User: The target is a bacterial ferritin: MIASGIVQKLNAQMNQEFYTSNLYLQLSQRCSENSLNGTALFLRHQAQNTVTQMMRMYEYIKQSGATPVLQEQHARCGEFSTLEDLFEQTVSDYQKRINALTSLTEDAQAANDKSTINFLKRYRKEEIVDGTLLQIILDEVRSAKKAGINMQQTDHYLVGVIDRYH

The starting design is a 73-residue minibinder: MTREERNAREIEELFARLDRDGIRETEEFRRRNPPRPDQSDEERREEQREFARRQVREQIREVAELVRRQMRR

Co-folded model of the target and the binder:
């Protein structure tokens, strides 16, 4: 039987994933409005991945005998001034989620909850893959900015970067 | 096929449909709402933003509905 404190954190992680998916869809739409179609497509794909991750967390909570609860989403519309700002927001969101997973893993270890430890190990692997890609893209965006490359040209260049990691 | 794999497939199919519908809806919006001679550039941009806001709001709603449907299984 899984500890109630661990269940609460699992449920919080699930809801954070749903929030992240909505953030990505909003940022993607703003990218499309600005003709940043490479970034827009990437963010829609990331939103899809995030919903899939959310459902994996849901399934685990349910399989552990607890009842997952999906919360109402009240996120503001995603706004950015530059591609750097956009990807800083996505990396910051990733860091929050991975830090929460670390705390959750520590709690599962302290409780000797081997099933939850094993699940979180697999779950974390997928989060790190996505988060690493976000960081790589942010680094490329910063390099492009340093080189004086405008936002439209940077977006076009990012298509090639994203394809290499897919 | 596992439940996890089936759920992921359904999510993928939804996002593929949202993409196709989004393209079609945007093309139809532009066709039915061409720039007017008396419309300033700022007025046009705001019109397009309002369309885009409605579009993404509907996408978020559809994703939430799929998620809730999968949770009921």
């Amino acid at each position: 039987m899984i500890a109630s404190g661990i269940v609460q954190k699992l449920n919080a992680q699930m809801n954070q994933e749903f929030y992240t998916s909505n953030l990505y869809l909003q940022l993607s739409q703003r990218c499309s409005e600005n003709s940043l179609n490479g970034t827009a497509l990437f963010l829609r794909h990331q939103a899809q991945n995030t919903v899939t991750q959310m459902m994996r967390m849901y399934e685990y909570i349910k399989q552990s005998g607890a009842t997952p609860v999906l919360q109402e989403q009240h996120a503001r519309c995603g706004e950015f001034s530059t591609l750097e700002d956009l990807f800083e927001q996505t990396v910051s969101d990733y860091q929050k989620r991975i830090n929460a997973l670390t705390s959750l893993t520590e709690d599962a270890q302290a409780a000797n909850d081997k099933s939850t430890i094993n699940f979180l190990k697999r779950y974390r692997k997928e989060e790190i893959v996505d988060g690493t890609l976000l960081q790589i893209i942010l680094d490329e965006v910063r390099s492009a900015k340093k080189a004086g490359i405008n936002m439209q040209q940077t977006d076009h260049y990012l298509v090639g970067v994203i394809d290499r990691y897919h | 096929m596992t439940r996890e794999e089936r759920n992921a497939r359904e999510i993928e199919e939804l996002f593929a449909r949202l993409d196709r519908d989004g393209i079609r809806e945007t093309e139809e919006f532009r066709r039915r709402n061409p720039p007017r001679p008396d419309q300033s550039d700022e007025e046009r941009r705001e019109e397009q933003r309002e369309f885009a806001r409605r579009q993404v709001r509907e996408q978020i709603r559809e994703v939430a509905e799929l998620v809730r449907r999968q949770m009921r299984r």

Where does it sit?

Model: Its two main helices lie across a mostly helical face of the target, with nonpolar side chains such as V51, M54 and M55 and charged ones such as R30, E33, R44 and E59. All structures and outcomes here are computed predictions, not measurements. Each trial is compared with the parent, the best design at that point.

User: Predict the consequence of binder substitution M71N for target engagement.

Model: Probably much weaker engagement. M71, on helix 2, nestles among target M14, M55, Y58 and L70. Asparagine keeps only Y58, its backbone hydrogen bond moves from Y58 to target K62, and the pose shifts. A short polar group seems ill suited to this greasy patch.

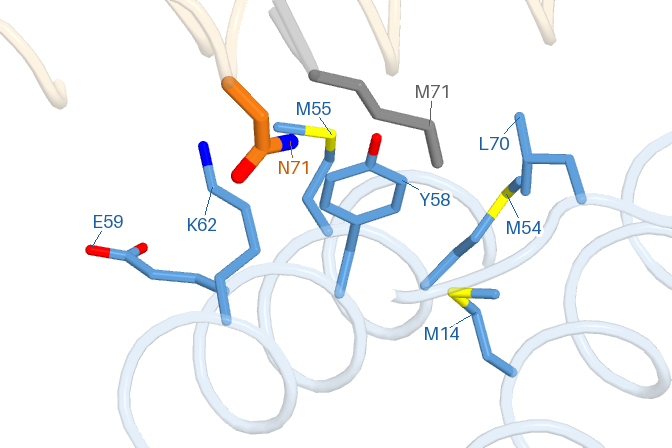
M71N beside target M14, M55, Y58 and L70, with the old side chain gray, the new one orange and target residues blue. The close-ups each come from a single predicted structure, whose polar contacts are dashed; some don't hold up in repeat predictions, and the text doesn't count them.

User: Would N7Q/V56T likely compromise the binder's hold?

Model: Yes, a looser hold is predicted. On helix 1, position 7 loses its hydrogen bond to target E59. On helix 2, position 56 leaves target L25 and Q29 to hydrogen-bond with Q26 and the R76 backbone in a shifted pose. Either substitution could be responsible.

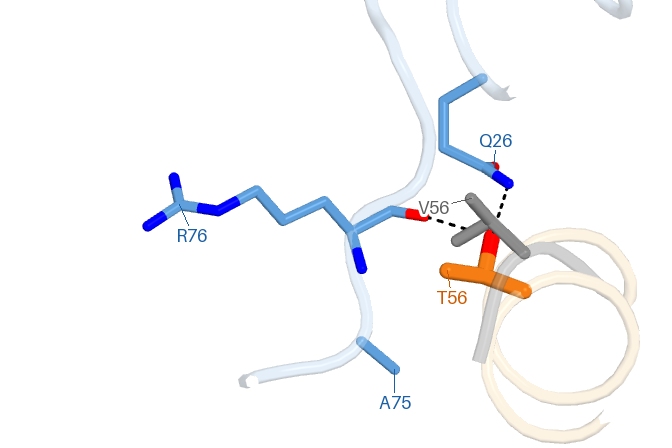
V56T near target Q26, A75 and R76, with the old binder laid onto the new pose.

User: Might M71V be expected to bind more poorly?

Model: Yes, far poorer binding is expected. Valine retains target M55 and Y58 but loses M14 and L70, and the pose moves. Taken with asparagine, this suggests the patch needs methionine's reach, and nonpolar character alone is insufficient.

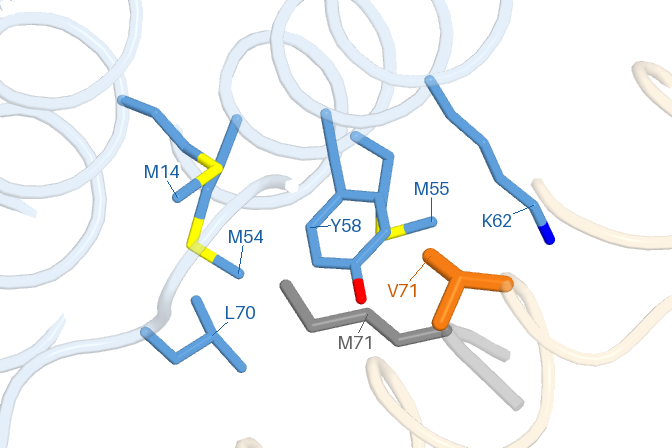
M71V among target M14, M55, Y58 and L70.

User: How does R49H/I60Q fare against the parent?

Model: It fares better in the prediction and becomes the parent. On helix 2, R49 sits near the like charge of target R30, whereas histidine hydrogen-bonds to both R30 and E33. Q60 keeps contact with target N22 and L25 and adds a hydrogen bond to the N22 backbone. Less repulsion and better polar pairing may both help.

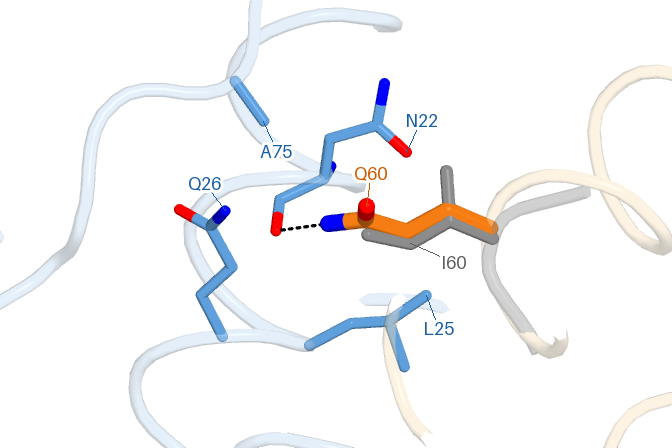
I60Q beside target N22, L25 and Q26.

User: What does N7F do to engagement?

Model: It probably weakens it. In this parent N7 only grazes target M55 and E59. Phenylalanine rests against target V51 and M55, while binder V63 loses V51. The ring may crowd the interface, though the contacts leave the cause unclear.

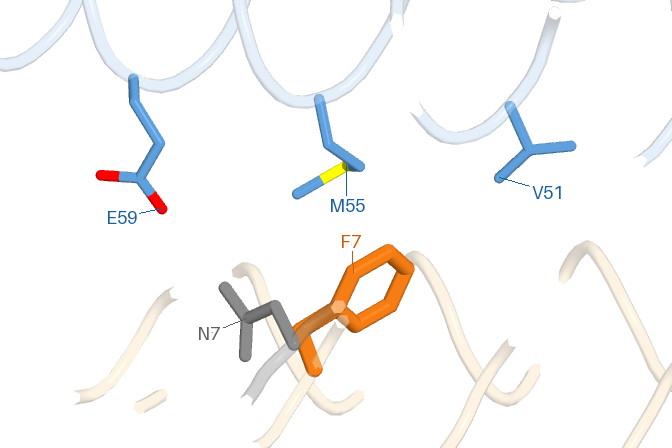
N7F near target V51, M55 and E59.

User: Would A8M/Q60N likely loosen the hold?

Model: Yes, probably by a lot. M8, on helix 1, makes fuller contact with target T52 than alanine does. The shorter N60 still hydrogen-bonds to target N22 but loses L25, and binder H49 loses its bond to target E33. Reach at 60 may matter, but it is not tested alone.

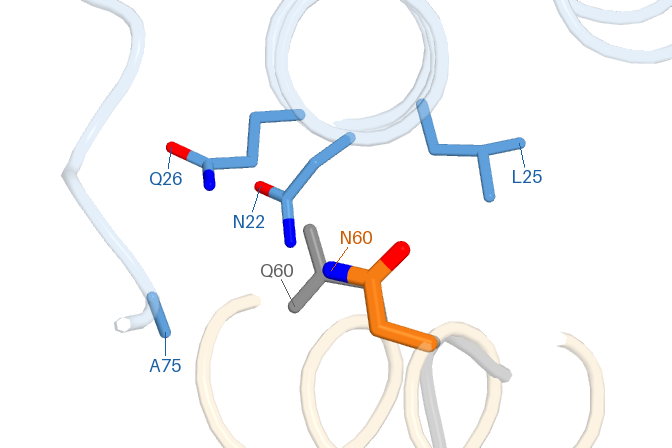
Q60N beside target N22, L25 and Q26.

User: Might E4F/R73S bind more poorly?

Model: No, binding should be similar, so the parent stays. E4 only brushes target R56, while phenylalanine lies against T52 and R56. At the binder's tail, serine gives up the backbone hydrogen bond from R73 to target K62. These may be minor changes or may cancel.

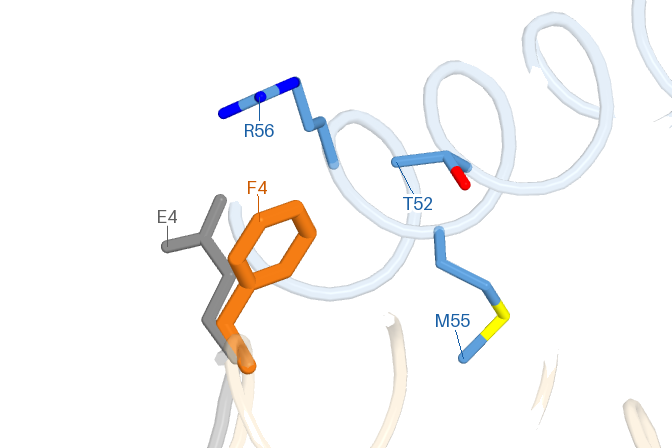
E4F near target T52, M55 and R56.

User: Briefly, how does E4K/R68Q compare?

Model: It is predicted to fare about equally and is not kept. Position 4 trades a glancing contact with target R56 for one with E59, and Q68 leans on target L70 as arginine does. Neither charge appears essential.

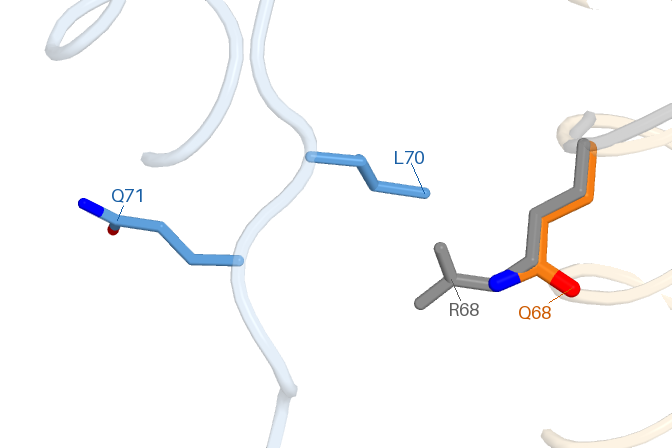
R68Q beside target L70 and Q71.

User: Predict the consequence of A8M/F15L.

Model: Probably much weaker engagement. M8 again meets target T52. F15, on helix 1, covers target A47, Q48 and V51, but leucine misses V51. The pose shifts and binder H49 leaves target R30. The smaller side chain may underfill the site, although A8M could also contribute.

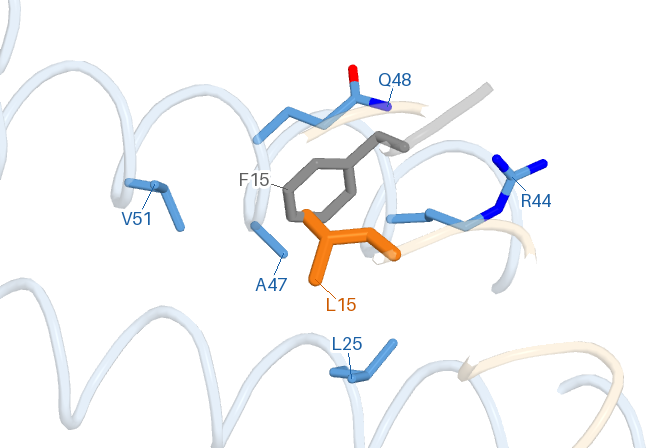
F15L near target A47, Q48 and V51.

User: Would F15M/Q70K likely compromise the hold?

Model: Yes, it likely would. Methionine keeps the ring's three partners and adds target R44, while K70, on helix 2, settles closer to target M55. Yet the pose moves and binder H49 again leaves target R30. A flexible chain may position the helix less well than a ring, but Q70K clouds that reading.

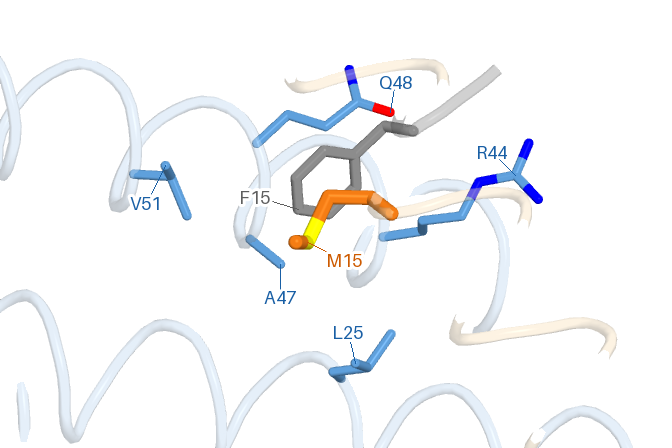
F15M near target R44, A47, Q48 and V51.

User: Might Q60N/V67F be expected to bind more poorly?

Model: Yes, much more poorly, by prediction. N60 keeps only a hydrogen bond to target N22. On helix 2, F67 adds target Y58 to valine's partners M54 and M55, but binder H49 and A52 lose their links to target E33. Shortening at 60 or bulk at 67 may unseat the helix.

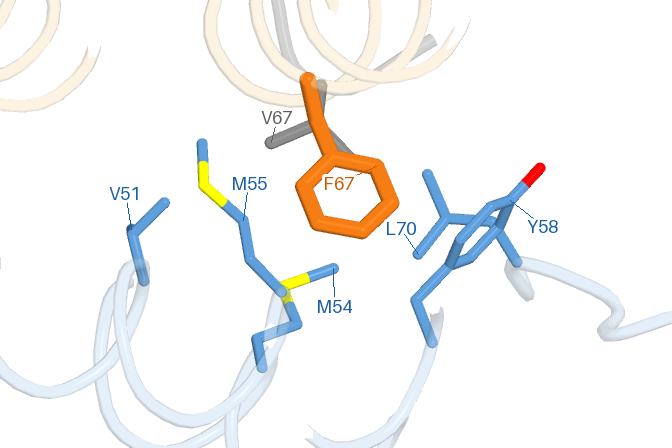
V67F among target M54, M55 and Y58.

User: How does N7Q/V67W fare?

Model: Far worse, as modelled. Q7 hydrogen-bonds to target E59, and tryptophan spreads beyond target M54 and M55 to M14, Y58 and the stretch from P68 to L70. However, the pose shifts, binder H49 loses its bond to target E33, and binder A52 leaves Q29 and E33. Local gains seem to cost contacts farther along the helix.

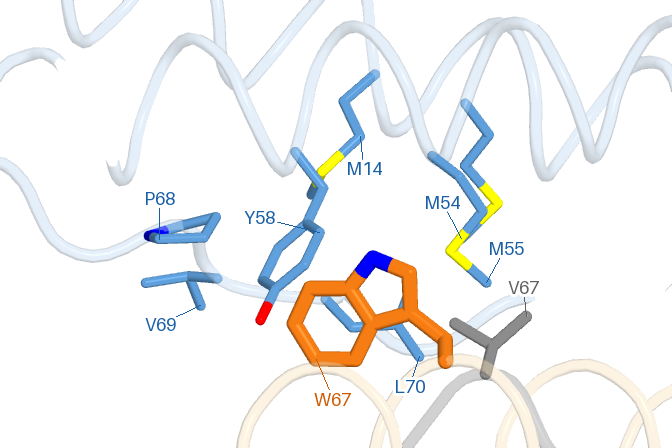
V67W among target M14, M54, M55, Y58 and L70.

User: What follows for engagement from F15Q/H49N?

Model: It is probably much weaker. Q15 hydrogen-bonds to target S21 and the Q48 backbone but loses V51. N49 abandons target R30 and E33 for C77 and E79 as the binder shifts. Both helices lose contacts, so neither substitution can be singled out.

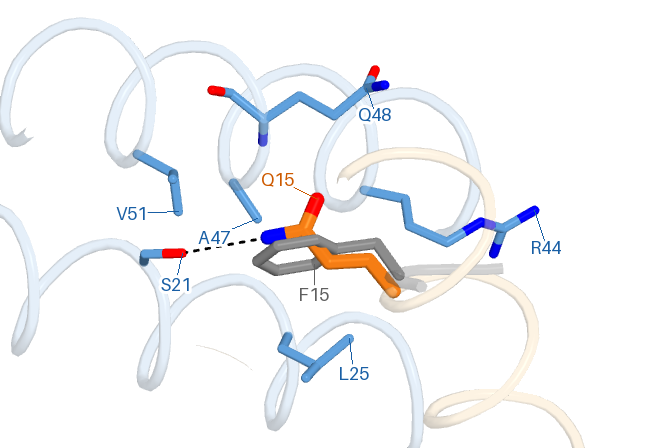
F15Q near target S21, Q48 and V51, with the old binder laid onto the new pose.

User: Would Q59D likely compromise the hold?

Model: Unlikely; the hold would probably tighten, and this becomes the parent. Binder Q59, on helix 2, hardly reaches target L25, whereas aspartate forms a salt bridge with target R44. That arginine also pairs with binder D19, so it appears to welcome acids from both helices.

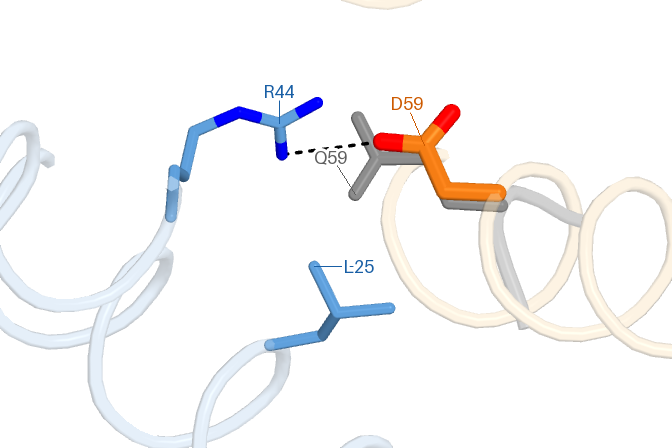
Q59D near target L25 and R44.

User: Might N7F/E12R bind more poorly?

Model: Yes, far poorer binding is expected. F7 exchanges this parent's hydrogen bond to target E59 for contact with V51 and M55. R12, on helix 1, largely loses glutamate's contact with target Q48, and binder F15 and V63 both lose target V51. The new ring may be displacing them, though arginine's share is unknown.

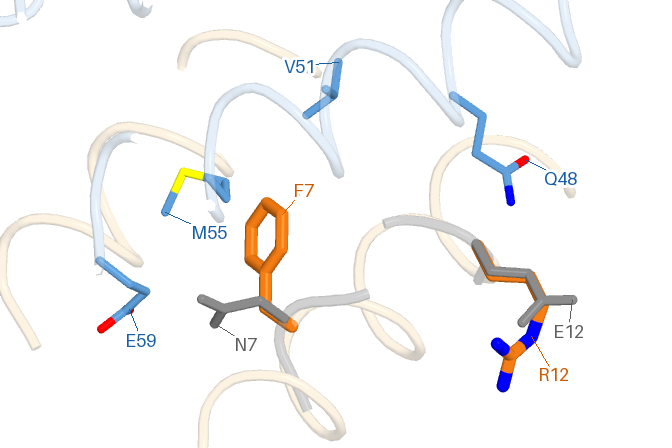
N7F/E12R near target Q48, V51, M55 and E59.

User: How does D19N fare?

Model: Far worse in the prediction, with no reliable placement on the target. D19, on helix 1, forms a salt bridge with target R44. Asparagine is nearly the same size but neutral, which points to the charge as the important feature.

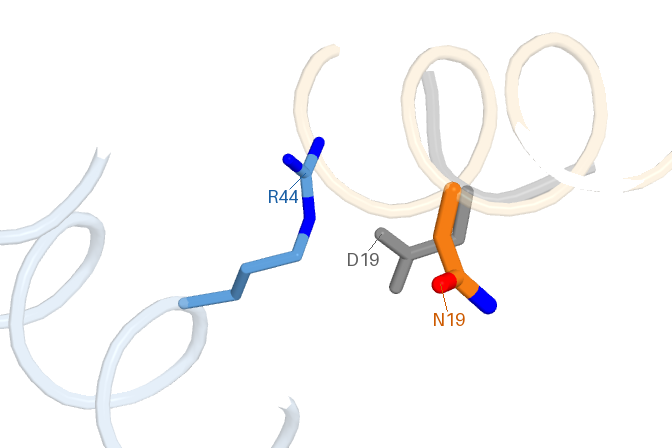
D19N beside target R44.

User: Predict the consequence of Q48R/A52Y.

Model: Probably stronger engagement, making this the parent. Binder Q48, on helix 2, has no stable partner, while arginine hydrogen-bonds to the backbone of target E33. Y52 keeps alanine's contacts with target Q29 and E33, adds S32, and makes a backbone hydrogen bond to Q29. This polar edge seems to have room for longer side chains, though the credit cannot be divided.

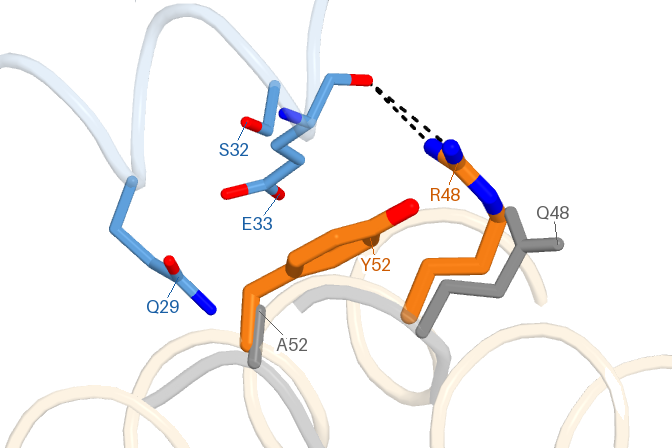
Q48R/A52Y beside target Q29, S32 and E33.

User: Would R45K likely compromise the hold?

Model: Unlikely; the hold probably stays the same, and the parent is retained. On helix 2, both side chains are positive and only skim target E33, so little changes.

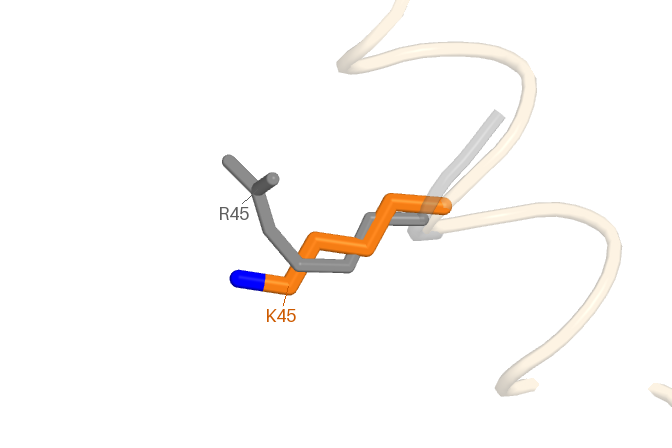
R45K, with no target residue close enough to be drawn.

User: Might F15A/R45M be expected to bind more poorly?

Model: Yes, far poorer binding is expected, and the binder's placement becomes too uncertain to read contacts. Alanine removes the ring that covers target A47, Q48 and V51, while methionine replaces an arginine scarcely touching target E33. The missing ring is the likelier cause, though it is not isolated.

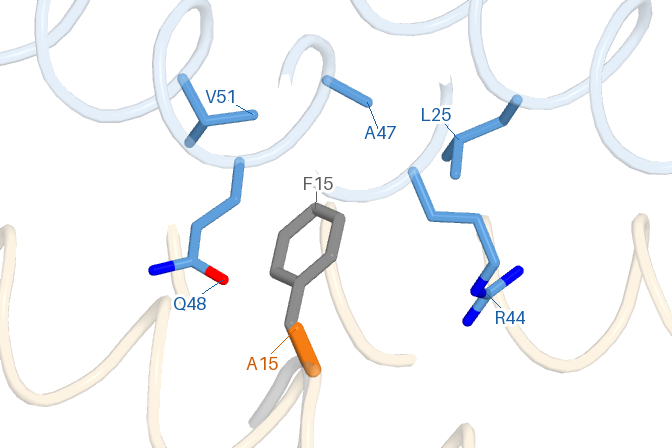
F15A near target A47, Q48 and V51, with the variant laid onto the earlier design's pose.

User: Which design is best overall?

Model: The one carrying Q48R/R49H/A52Y/Q59D/I60Q, all on helix 2. It has a confidently modelled interface and is predicted to bind far better than the start: MTREERNAREIEELFARLDRDGIRETEEFRRRNPPRPDQSDEERREERHEFYRRQVREDQREVAELVRRQMRR

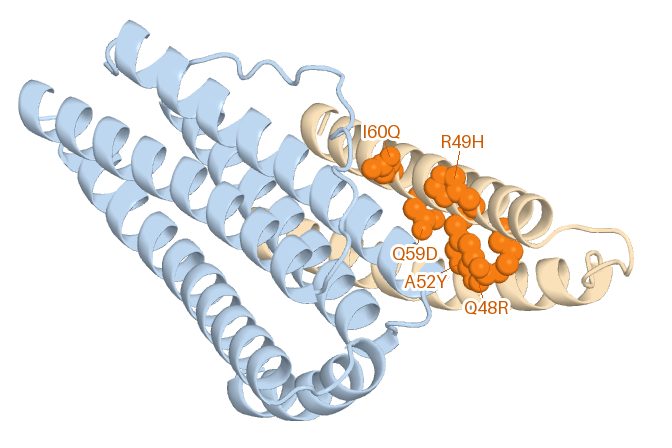
The final complex, with the target pale blue, the binder pale orange and side chains that differ from the start as orange spheres.

User: What does this target want from a binder?

Model: The predictions favor acids at binder 19 and 59, both facing target R44, and a long nonpolar methionine at 71 against target M55, Y58 and L70. On evidence from paired substitutions, they also favor phenylalanine at 15 over target A47, Q48 and V51, and a compact valine at 67 beside target M54.

Along the target's polar stretch from N22 to E33, they favor hydrogen-bonding side chains with enough reach: R48, H49, Y52 and Q60 on the binder. Binder positions 4, 45, 68 and 73 appear more tolerant.

They argue against neutralizing D19, shortening M71 or placing phenylalanine at 7 and, less certainly, against replacing F15, shortening Q60 or enlarging V67. Extra contact at one position is a poor guide when the rest of the binder slips away from its partners.